Side-chain replacements in an antibody Fv against a RidA family protein

The target is a RidA family protein from Chloroflexota: MEERIISRRNPPGSDSPYSRAVVYGGLVFVSGQVSLDPDTGAFRPGAFAEEAERSLRNLRAALEDAGSSMEKVLKTTVFLADMRDFPTFNEIYRRHFPKDRPARSCIAAKELPFGAKVEIEAVAAV

The starting Fv, numbered sequentially along each chain: VH: QVQLQQSGPELEKPGASVKISCKASGYTFTDHNINWVKQSHGKSLEWIGLIDPDYGMASYNQKFRGKATLTVDKSSSTAYMDLLSLTSEDSAVYFCARPDDLSLADAYWGSGTPVTVSS VL: DIELTQSPAIMSASPGEKVTMTCSASSSVFAMHWYQQKSGTSPKRWIYDTSKLASGVPGRFSGSGSGNSYSLTISSVEAEDDATYYCQQTDDLPYTFGSGTKVEIK

In silico complex, binder last:
Amino acid sequence: MEERIISRRNPPGSDSPYSRAVVYGGLVFVSGQVSLDPDTGAFRPGAFAEEAERSLRNLRAALEDAGSSMEKVLKTTVFLADMRDFPTFNEIYRRHFPKDRPARSCIAAKELPFGAKVEIEAVAAV
Amino acid sequence: QVQLQQSGPELEKPGASVKISCKASGYTFTDHNINWVKQSHGKSLEWIGLIDPDYGMASYNQKFRGKATLTVDKSSSTAYMDLLSLTSEDSAVYFCARPDDLSLADAYWGSGTPVTVSS
Amino acid sequence: DIELTQSPAIMSASPGEKVTMTCSASSSVFAMHWYQQKSGTSPKRWIYDTSKLASGVPGRFSGSGSGNSYSLTISSVEAEDDATYYCQQTDDLPYTFGSGTKVEIK
């Protein structure tokens, strides 16, 4: 019987109706990450580049807390508030995936939670 | 050493087109976007747009949509800007520039390509 | 578009004087960048992310500000500081520059 491992590493004062990450069958499924303060859970609005960097750092933290790493990511899904930011996102993103690039989908959404400029989720190996 | 080597001065007639090149060296061309900036004689700097050299995807200042087209050739590490339907208002110096890992502020600039449109 | 208004457009200073120039943004921004340009040359990154000096920039230069108001200060001007200084925002597309402050050293 395979056990589903749930990692709920939400910041203090956060009560989300979903898991931060779920581990099952040698895979990690990480919820979409936005520019939340890692200590408080409050959304930290910023310029596009600041929100992208923070969202990617939050993704790294969620992966590591689940026993994975950015280097083990297989697939990312990226949601942008504006597709005009795609070139800037790519420049930032490849600093976080400098070697073996994961598969990726990237779309523009009408709106994101908190008015975020970027949200990113991932599937990784353990 | 990072370098952005731009093509030489252009003298053109109204209605012509021109293609400006920006050859990058000293870094991995696909790692950084290339920005293009216009400076009219005695005037401020205007951001034209930028291009992701890996995907070839550009974002434009609305003012320059239909006027400028940004492209790259990855095999030669060269970015290009085409200016269409030239008028005297297009007479300017055109720069390419790229950021670094520290900031979106452009750390490296080409020497500029003067374009003169004469009647 | 975020409009950047620089003031003053032109200023004169004698060596050793303190000068301050401002850059006002039409919408709040998180950071401001500054470039120095001497006549006939390309702009040079001078101050980035509001207060960080680019490599090789003398310590007499400083940047400060937040929100809608940013400044560049030279604590004691020198002859080599004769140039035009441009602010830039990269918070939102299109990126925009200020109109410049020309500093003339007497």
């Amino acid at each position: 019987m395979e056990e589903r491992i749930i990692s709920r590493r939400n910041p203090p004062g956060s009560d989300s109706p979903y898991s931060r990450a779920v581990v099952y069958g040698g895979l990690v499924f990480v919820s979409g990450q936005v520019s939340l303060d890692p200590d408080t859970g409050a959304f930290r609005p910023g310029a596009f580049a600041e929100e992208a960097e923070r969202s990617l750092r939050n993704l790294r933290a969620a992966l590591e807390d689940a026993g994975s790493s950015m280097e083990k990511v297989l697939k990312t899904t990226v949601f942008l508030a504006d597709m005009r930011d795609f070139p800037t996102f790519n420049e930032i993103y490849r600093r976080h995936f400098p070697k073996d690039r994961p598969a990726r989908s990237c779309i523009a959404a009408k709106e994101l939670p908190f008015g975020a400029k970027v949200e990113i989720e991932a599937v990784a190996a353990v | 050493q990072v370098q952005l080597q731009q093509s030489g001065p252009e003298l053109e007639k109204p209605g012509a087109s021109v293609k400006i090149s920006c050859k990058a060296s000293g870094y991995t061309f696909t790692d950084h976007n290339i920005n293009w900036v216009k400076q009219s004689h005695g005037k401020s700097l205007e951001w034209i747009g930028l291009i992701d050299p890996d995907y070839g995807m550009a974002s434009y200042n609305q003012k320059f949509r239909g006027k400028a087209t940004l492209t790259v050739d990855k095999s030669s590490s060269t970015a290009y800007m085409d200016l269409l339907s030239l008028t005297s208002e297009d007479s300017a110096v055109y720069f390419c520039a790229r950021p670094d890992d520290l900031s979106l502020a452009d750390a490296y600039w080409g020497s500029g390509t003067p374009v003169t449109v004469s009647s | 578009d975020i409009e950047l208004t620089q003031s003053p457009a032109i200023m004169s200073a004698s060596p050793g004087e303190k000068v301050t120039m401002t850059c006002s943004a039409s919408s709040s921004v998180f950071a401001m960048h500054w470039y120095q340009q001497k006549s006939g040359t390309s702009p040079k990154r001078w101050i980035y992310d509001t207060s960080k000096l680019a490599s090789g920039v003398p310590g007499r230069f400083s940047g400060s500000g937040s929100g809608n108001s940013y400044s560049l200060t030279i604590s004691s001007v020198e002859a080599e500081d004769d140039a035009t200084y441009y602010c830039q925002q990269t918070d939102d597309l299109p990126y925009t520059f200020g109109s410049g402050t020309k500093v003339e050293i007497k």

All structures and binding effects described here are computed rather than measured.

1. Light-chain D91G, in CDR-L3, is predicted to stabilize the complex. The original aspartate rests against target Ala47, whereas glycine makes backbone-to-backbone hydrogen bonds with target Phe48 and Ala49. Nearby, light-chain Phe30 gains contact with target Ala49, and light-chain Asp92 forms a salt bridge to target Lys117. Removing the side chain probably lets the loop settle closer to the target's main chain. This variant becomes the best design so far.

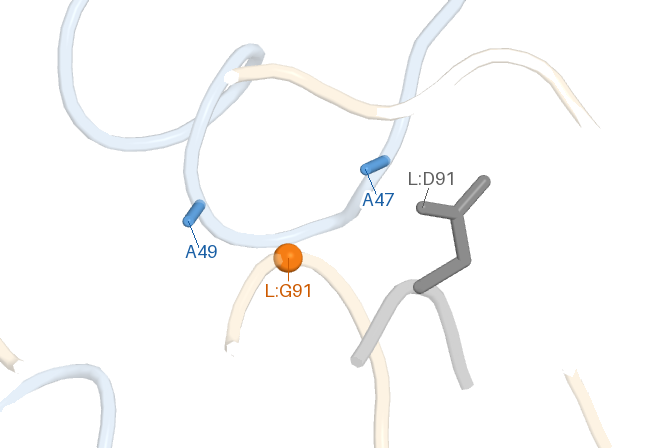
Light-chain D91G near target Ala47 and Ala49, with the old side chain in gray, the new residue in orange and target residues in blue. The close-ups each come from a single predicted structure, whose polar contacts are dashed; only those that persist from model to model count as bonds in the text.

2. At the next position, light-chain D92G is computed to be strongly unfavorable. Asp92 touches target Ala47, hydrogen-bonds to the backbone of target Phe48 and pairs with target Lys117. Glycine keeps no lasting contact, and light-chain Phe30 also parts from target Ala49. The same aspartate-to-glycine change thus has opposite effects at adjacent positions, apparently because this carboxylate has polar partners that its neighbor lacked. Asp92 stays.

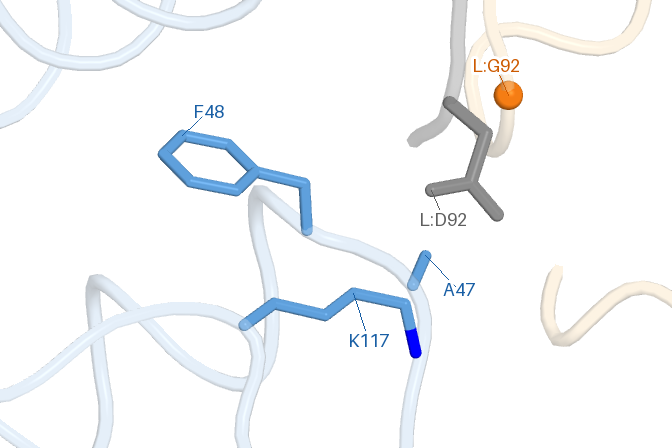
Light-chain D92G with target Ala47, Phe48 and Lys117.

3. Heavy-chain H32Y, in CDR-H1, is expected to reduce affinity greatly. His32 hydrogen-bonds to target Glu91, and the longer tyrosine may be unable to reproduce that geometry. The variant cannot be placed reliably on the target, however, so there are no new contacts with which to test the idea. Histidine is retained.

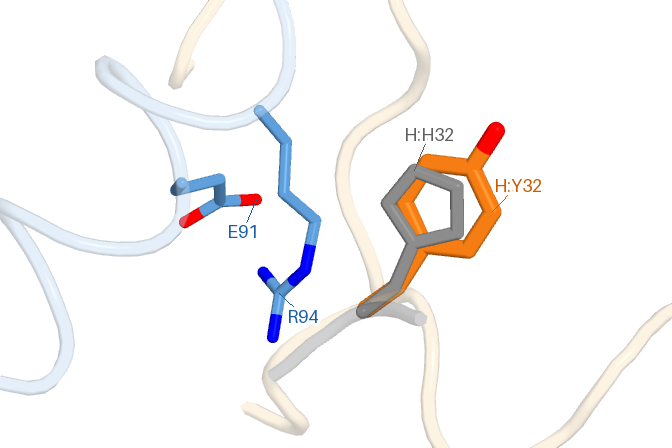
Heavy-chain H32Y with target Glu91 and Arg94.

4. The variant with heavy-chain Y55F, in CDR-H2, is a better predicted binder. Both rings lie against target Phe86, so the contacts alone do not explain the gain. Tyr55 hydrogen-bonds to target Arg104 in the starting design but not in the best design so far, and shedding an unpartnered hydroxyl may make the ring easier to bury. Phe55 is carried forward.

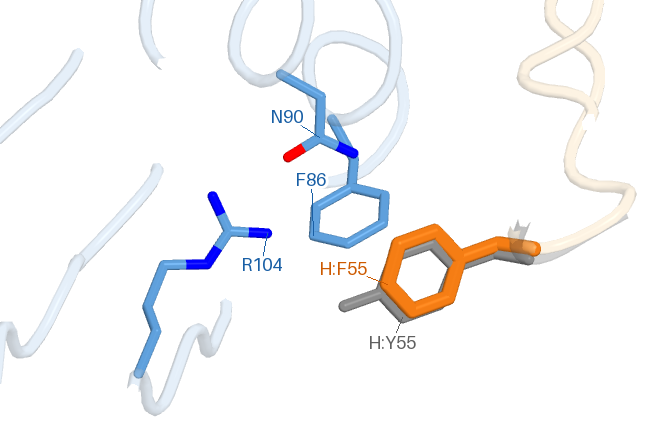
Heavy-chain Y55F with target Phe86, Asn90 and Arg104.

5. Heavy-chain N33R in CDR-H1 and heavy-chain S59Q in CDR-H2 are together predicted to destabilize the complex severely. Asn33 lies against target Pro87 and hydrogen-bonds to its backbone, while its own backbone bonds to target Glu91. Ser59 bonds to the backbone of target Arg84. Longer side chains may not fit so near the target's main chain, but the variant's binding mode is uncertain and neither replacement can be blamed alone. Both are dropped.

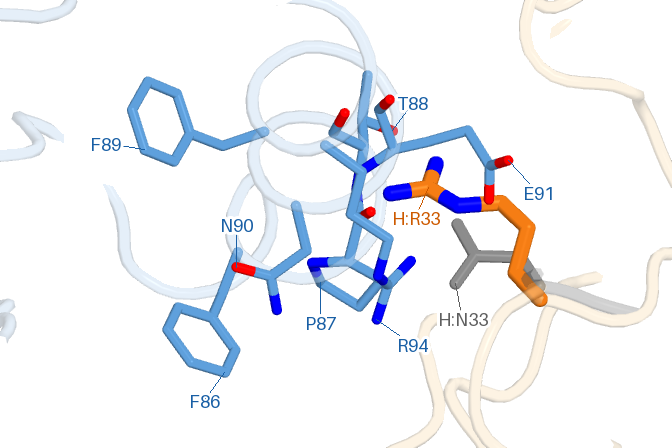
Heavy-chain N33R, with the variant overlaid on the earlier design's pose, beside target Phe86 through Glu91 and Arg94.

6. Heavy-chain L50H and M57F, both in CDR-H2, are computed to be favorable as a pair. Leu50 touches target Pro87, and histidine reaches Thr88 as well. Met57 meets target Phe86 and Pro87, and phenylalanine extends the contact to Met83. A broad aromatic ring plausibly suits this nonpolar patch, although this variant alone cannot divide the credit. Both replacements enter the best design so far.

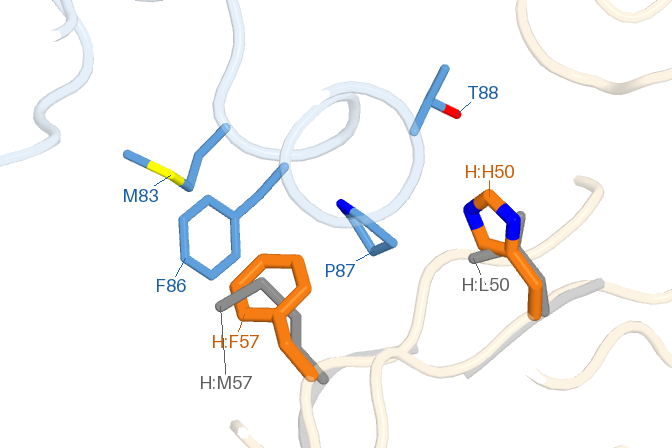
Heavy-chain M57F and L50H with target Met83, Phe86, Pro87 and Thr88.

7. Light-chain G91Y is predicted to be very harmful. Tyrosine preserves the backbone hydrogen bonds to target Phe48 and Ala49 and adds packing against Ala49, but light-chain Phe30 in CDR-L1 loses contact with target Ala49 and Glu53. The new ring seems to win its place at a neighbor's expense. Gly91 stays.

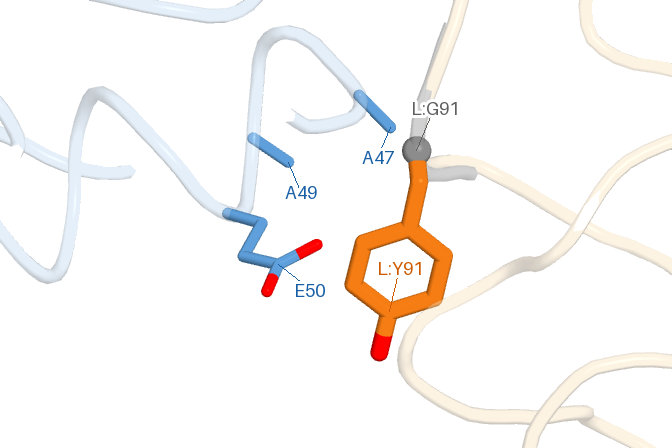
Light-chain G91Y with target Ala47, Ala49 and Glu50.

8. Heavy-chain N33L gives a much poorer predicted binder. Leucine touches target Pro87, Thr88 and Glu91 and keeps the main-chain bond to Glu91, but it cannot make asparagine's hydrogen bond to the Pro87 backbone. Surrounding contacts also shift: for example, heavy-chain His50 trades target Thr88 for a bond to the Arg84 backbone, and heavy-chain Leu104 loses target Glu91. Added nonpolar contact apparently cannot make up for a well-placed amide, and Asn33 is kept.

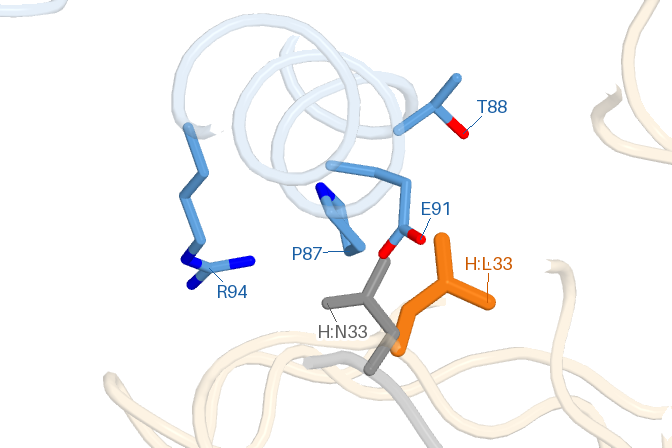
Heavy-chain N33L with target Pro87, Thr88, Glu91 and Arg94.

9. Heavy-chain S59Y is expected to reduce affinity. Serine's hydrogen bond to the backbone of target Arg84 gives way to simple packing against that residue, and the salt bridge from light-chain Asp92 to target Lys117 disappears. Tyrosine also has a hydroxyl, but probably holds it too far out to serve the same purpose. Ser59 remains.

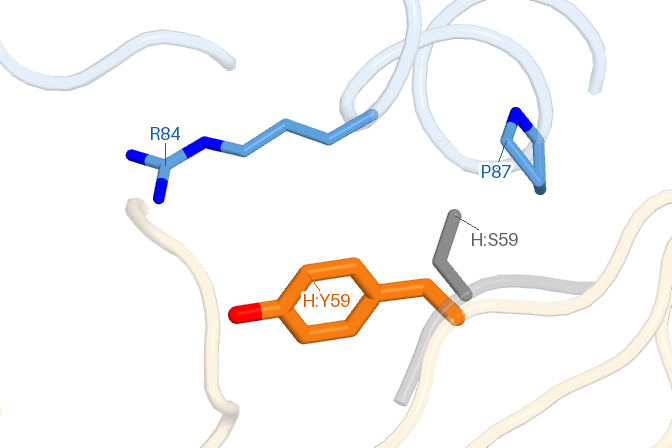
Heavy-chain S59Y with target Arg84 and Pro87.

10. Light-chain G91N is computed to be unfavorable. Like the original aspartate, asparagine leans on target Ala47 and lacks the backbone bonds to Phe48 and Ala49. Other contacts rearrange, and gains such as a backbone hydrogen bond from heavy-chain Asp101 to target Arg95 do not appear to compensate. Since asparagine is neutral, charge alone is unlikely to explain glycine's advantage over aspartate. The variant is set aside.

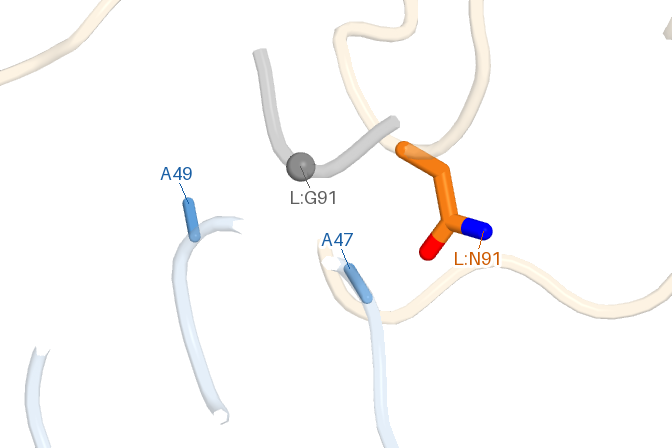
Light-chain G91N with target Ala47 and Ala49.

11. Light-chain G91S is predicted to destabilize the complex. The backbone bonds to target Phe48 and Ala49 survive, but light-chain Asp92 no longer pairs with target Lys117. Even a small side chain may be enough to nudge the adjacent residue out of position. Glycine is retained.

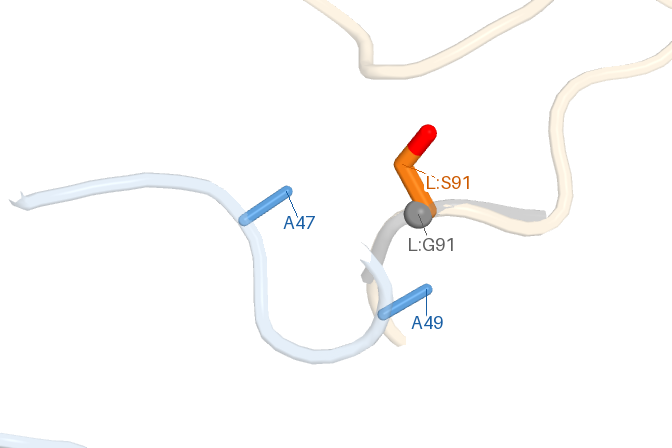
Light-chain G91S with target Ala47 and Ala49.

12. With light-chain G91L, the Fv is a poorer predicted binder. Leucine keeps glycine's backbone bonds and adds contact with target Ala47, Ala49 and Glu50. However, light-chain Phe30 loses target Glu53, and light-chain Asp92 loses its salt bridge. Extra contact at one position can evidently cost more elsewhere, and Gly91 again stays.

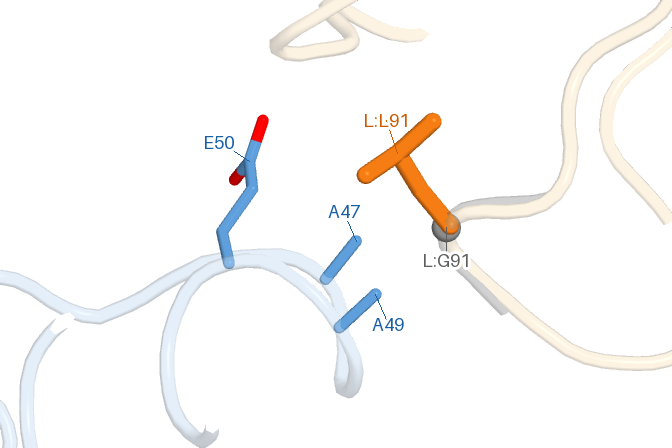
Light-chain G91L with target Ala47, Ala49 and Glu50.

13. Combining heavy-chain L104E, in CDR-H3, with light-chain G91Y is expected to reduce affinity sharply. In the best design so far, Leu104 lies against target Glu91 and Ile92, and Gly91 bonds to the target backbone. No dependable arrangement emerges for the variant. A new carboxylate could repel target Glu91, but G91Y is already predicted to be very harmful alone, so the effect of L104E is unresolved. Neither is kept.

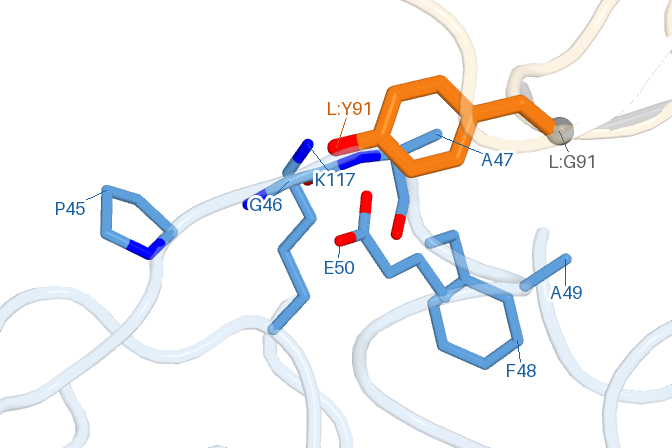
Light-chain G91Y, with the variant overlaid on the earlier design's pose, beside target Pro45 through Glu50 and Lys117.

14. Heavy-chain L104T is predicted to be harmful. Where leucine sits against target Glu91 and Ile92, threonine only grazes these residues and Arg95. The shorter, more polar side chain probably covers too little of this helical surface. Leu104 remains.

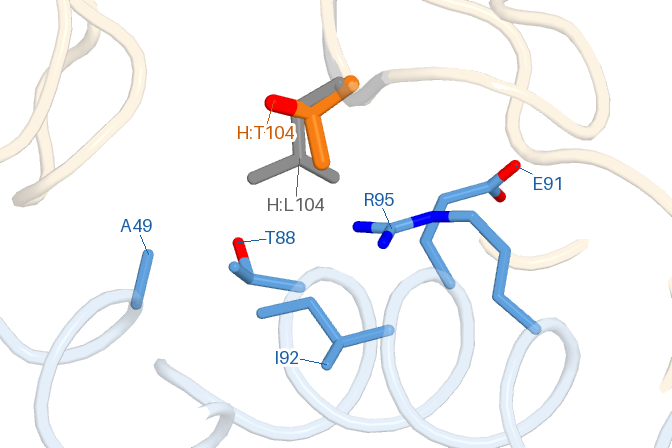
Heavy-chain L104T with target Ala49, Thr88, Glu91, Ile92 and Arg95.

15. Heavy-chain H50L, which restores the starting residue, is computed to be about neutral. Leucine keeps the contact with target Pro87 and gives up the one with Thr88. This suggests that the Thr88 contact matters little and that heavy-chain M57F supplies most of the gain in variant 6. His50 is left in place.

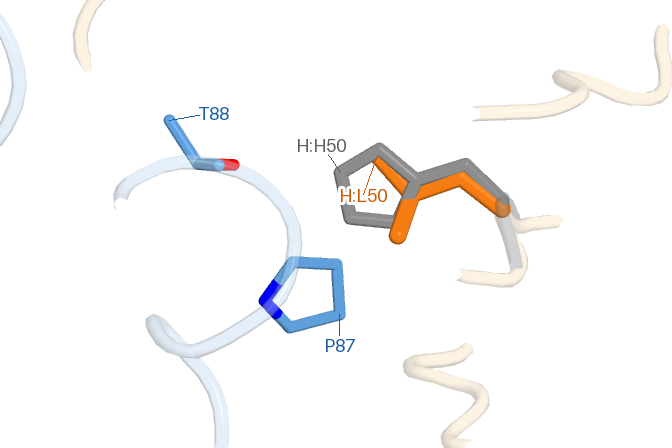
Heavy-chain H50L with target Pro87 and Thr88.

The best design overall is variant 6, which carries light-chain D91G and heavy-chain L50H, Y55F and M57F. It is a far better predicted binder than the starting Fv, and its interface is modelled with confidence.

Its sequence is: VH: QVQLQQSGPELEKPGASVKISCKASGYTFTDHNINWVKQSHGKSLEWIGHIDPDFGFASYNQKFRGKATLTVDKSSSTAYMDLLSLTSEDSAVYFCARPDDLSLADAYWGSGTPVTVSS VL: DIELTQSPAIMSASPGEKVTMTCSASSSVFAMHWYQQKSGTSPKRWIYDTSKLASGVPGRFSGSGSGNSYSLTISSVEAEDDATYYCQQTGDLPYTFGSGTKVEIK

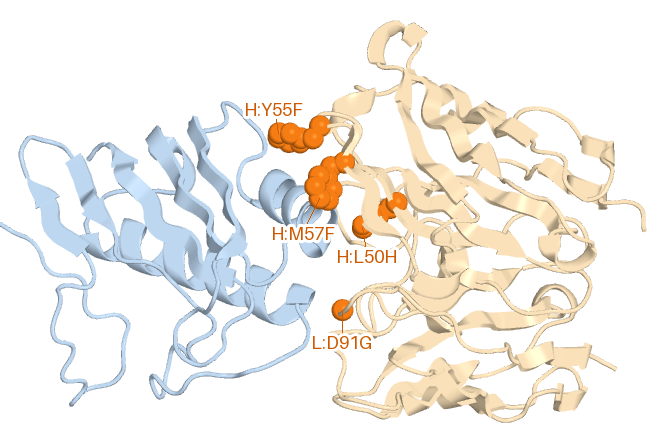
The final complex, with the target in pale blue, the binder in pale orange and side chains that differ from the start as orange spheres.

Against this target, the predictions favor nonpolar aromatic rings at heavy-chain positions 55 and 57, covering the patch formed by target Met83, Phe86 and Pro87. Around them, they favor compact hydrogen-bonding residues: heavy-chain His32 for target Glu91, and heavy-chain Asn33 and Ser59 for the target backbone at Pro87 and Arg84. Heavy-chain position 104 appears to need leucine's nonpolar reach toward target Ile92, while position 50 accepts histidine or leucine.

In the light chain, the predictions favor Gly91 against the backbone of target Phe48 and Ala49, followed by Asp92 to pair with target Lys117. The changes to avoid are adding a side chain at light-chain position 91, removing the carboxylate beside it, shortening heavy-chain Leu104 to threonine, and exchanging the compact polar residues for bulkier or nonpolar ones, even when these make new contacts.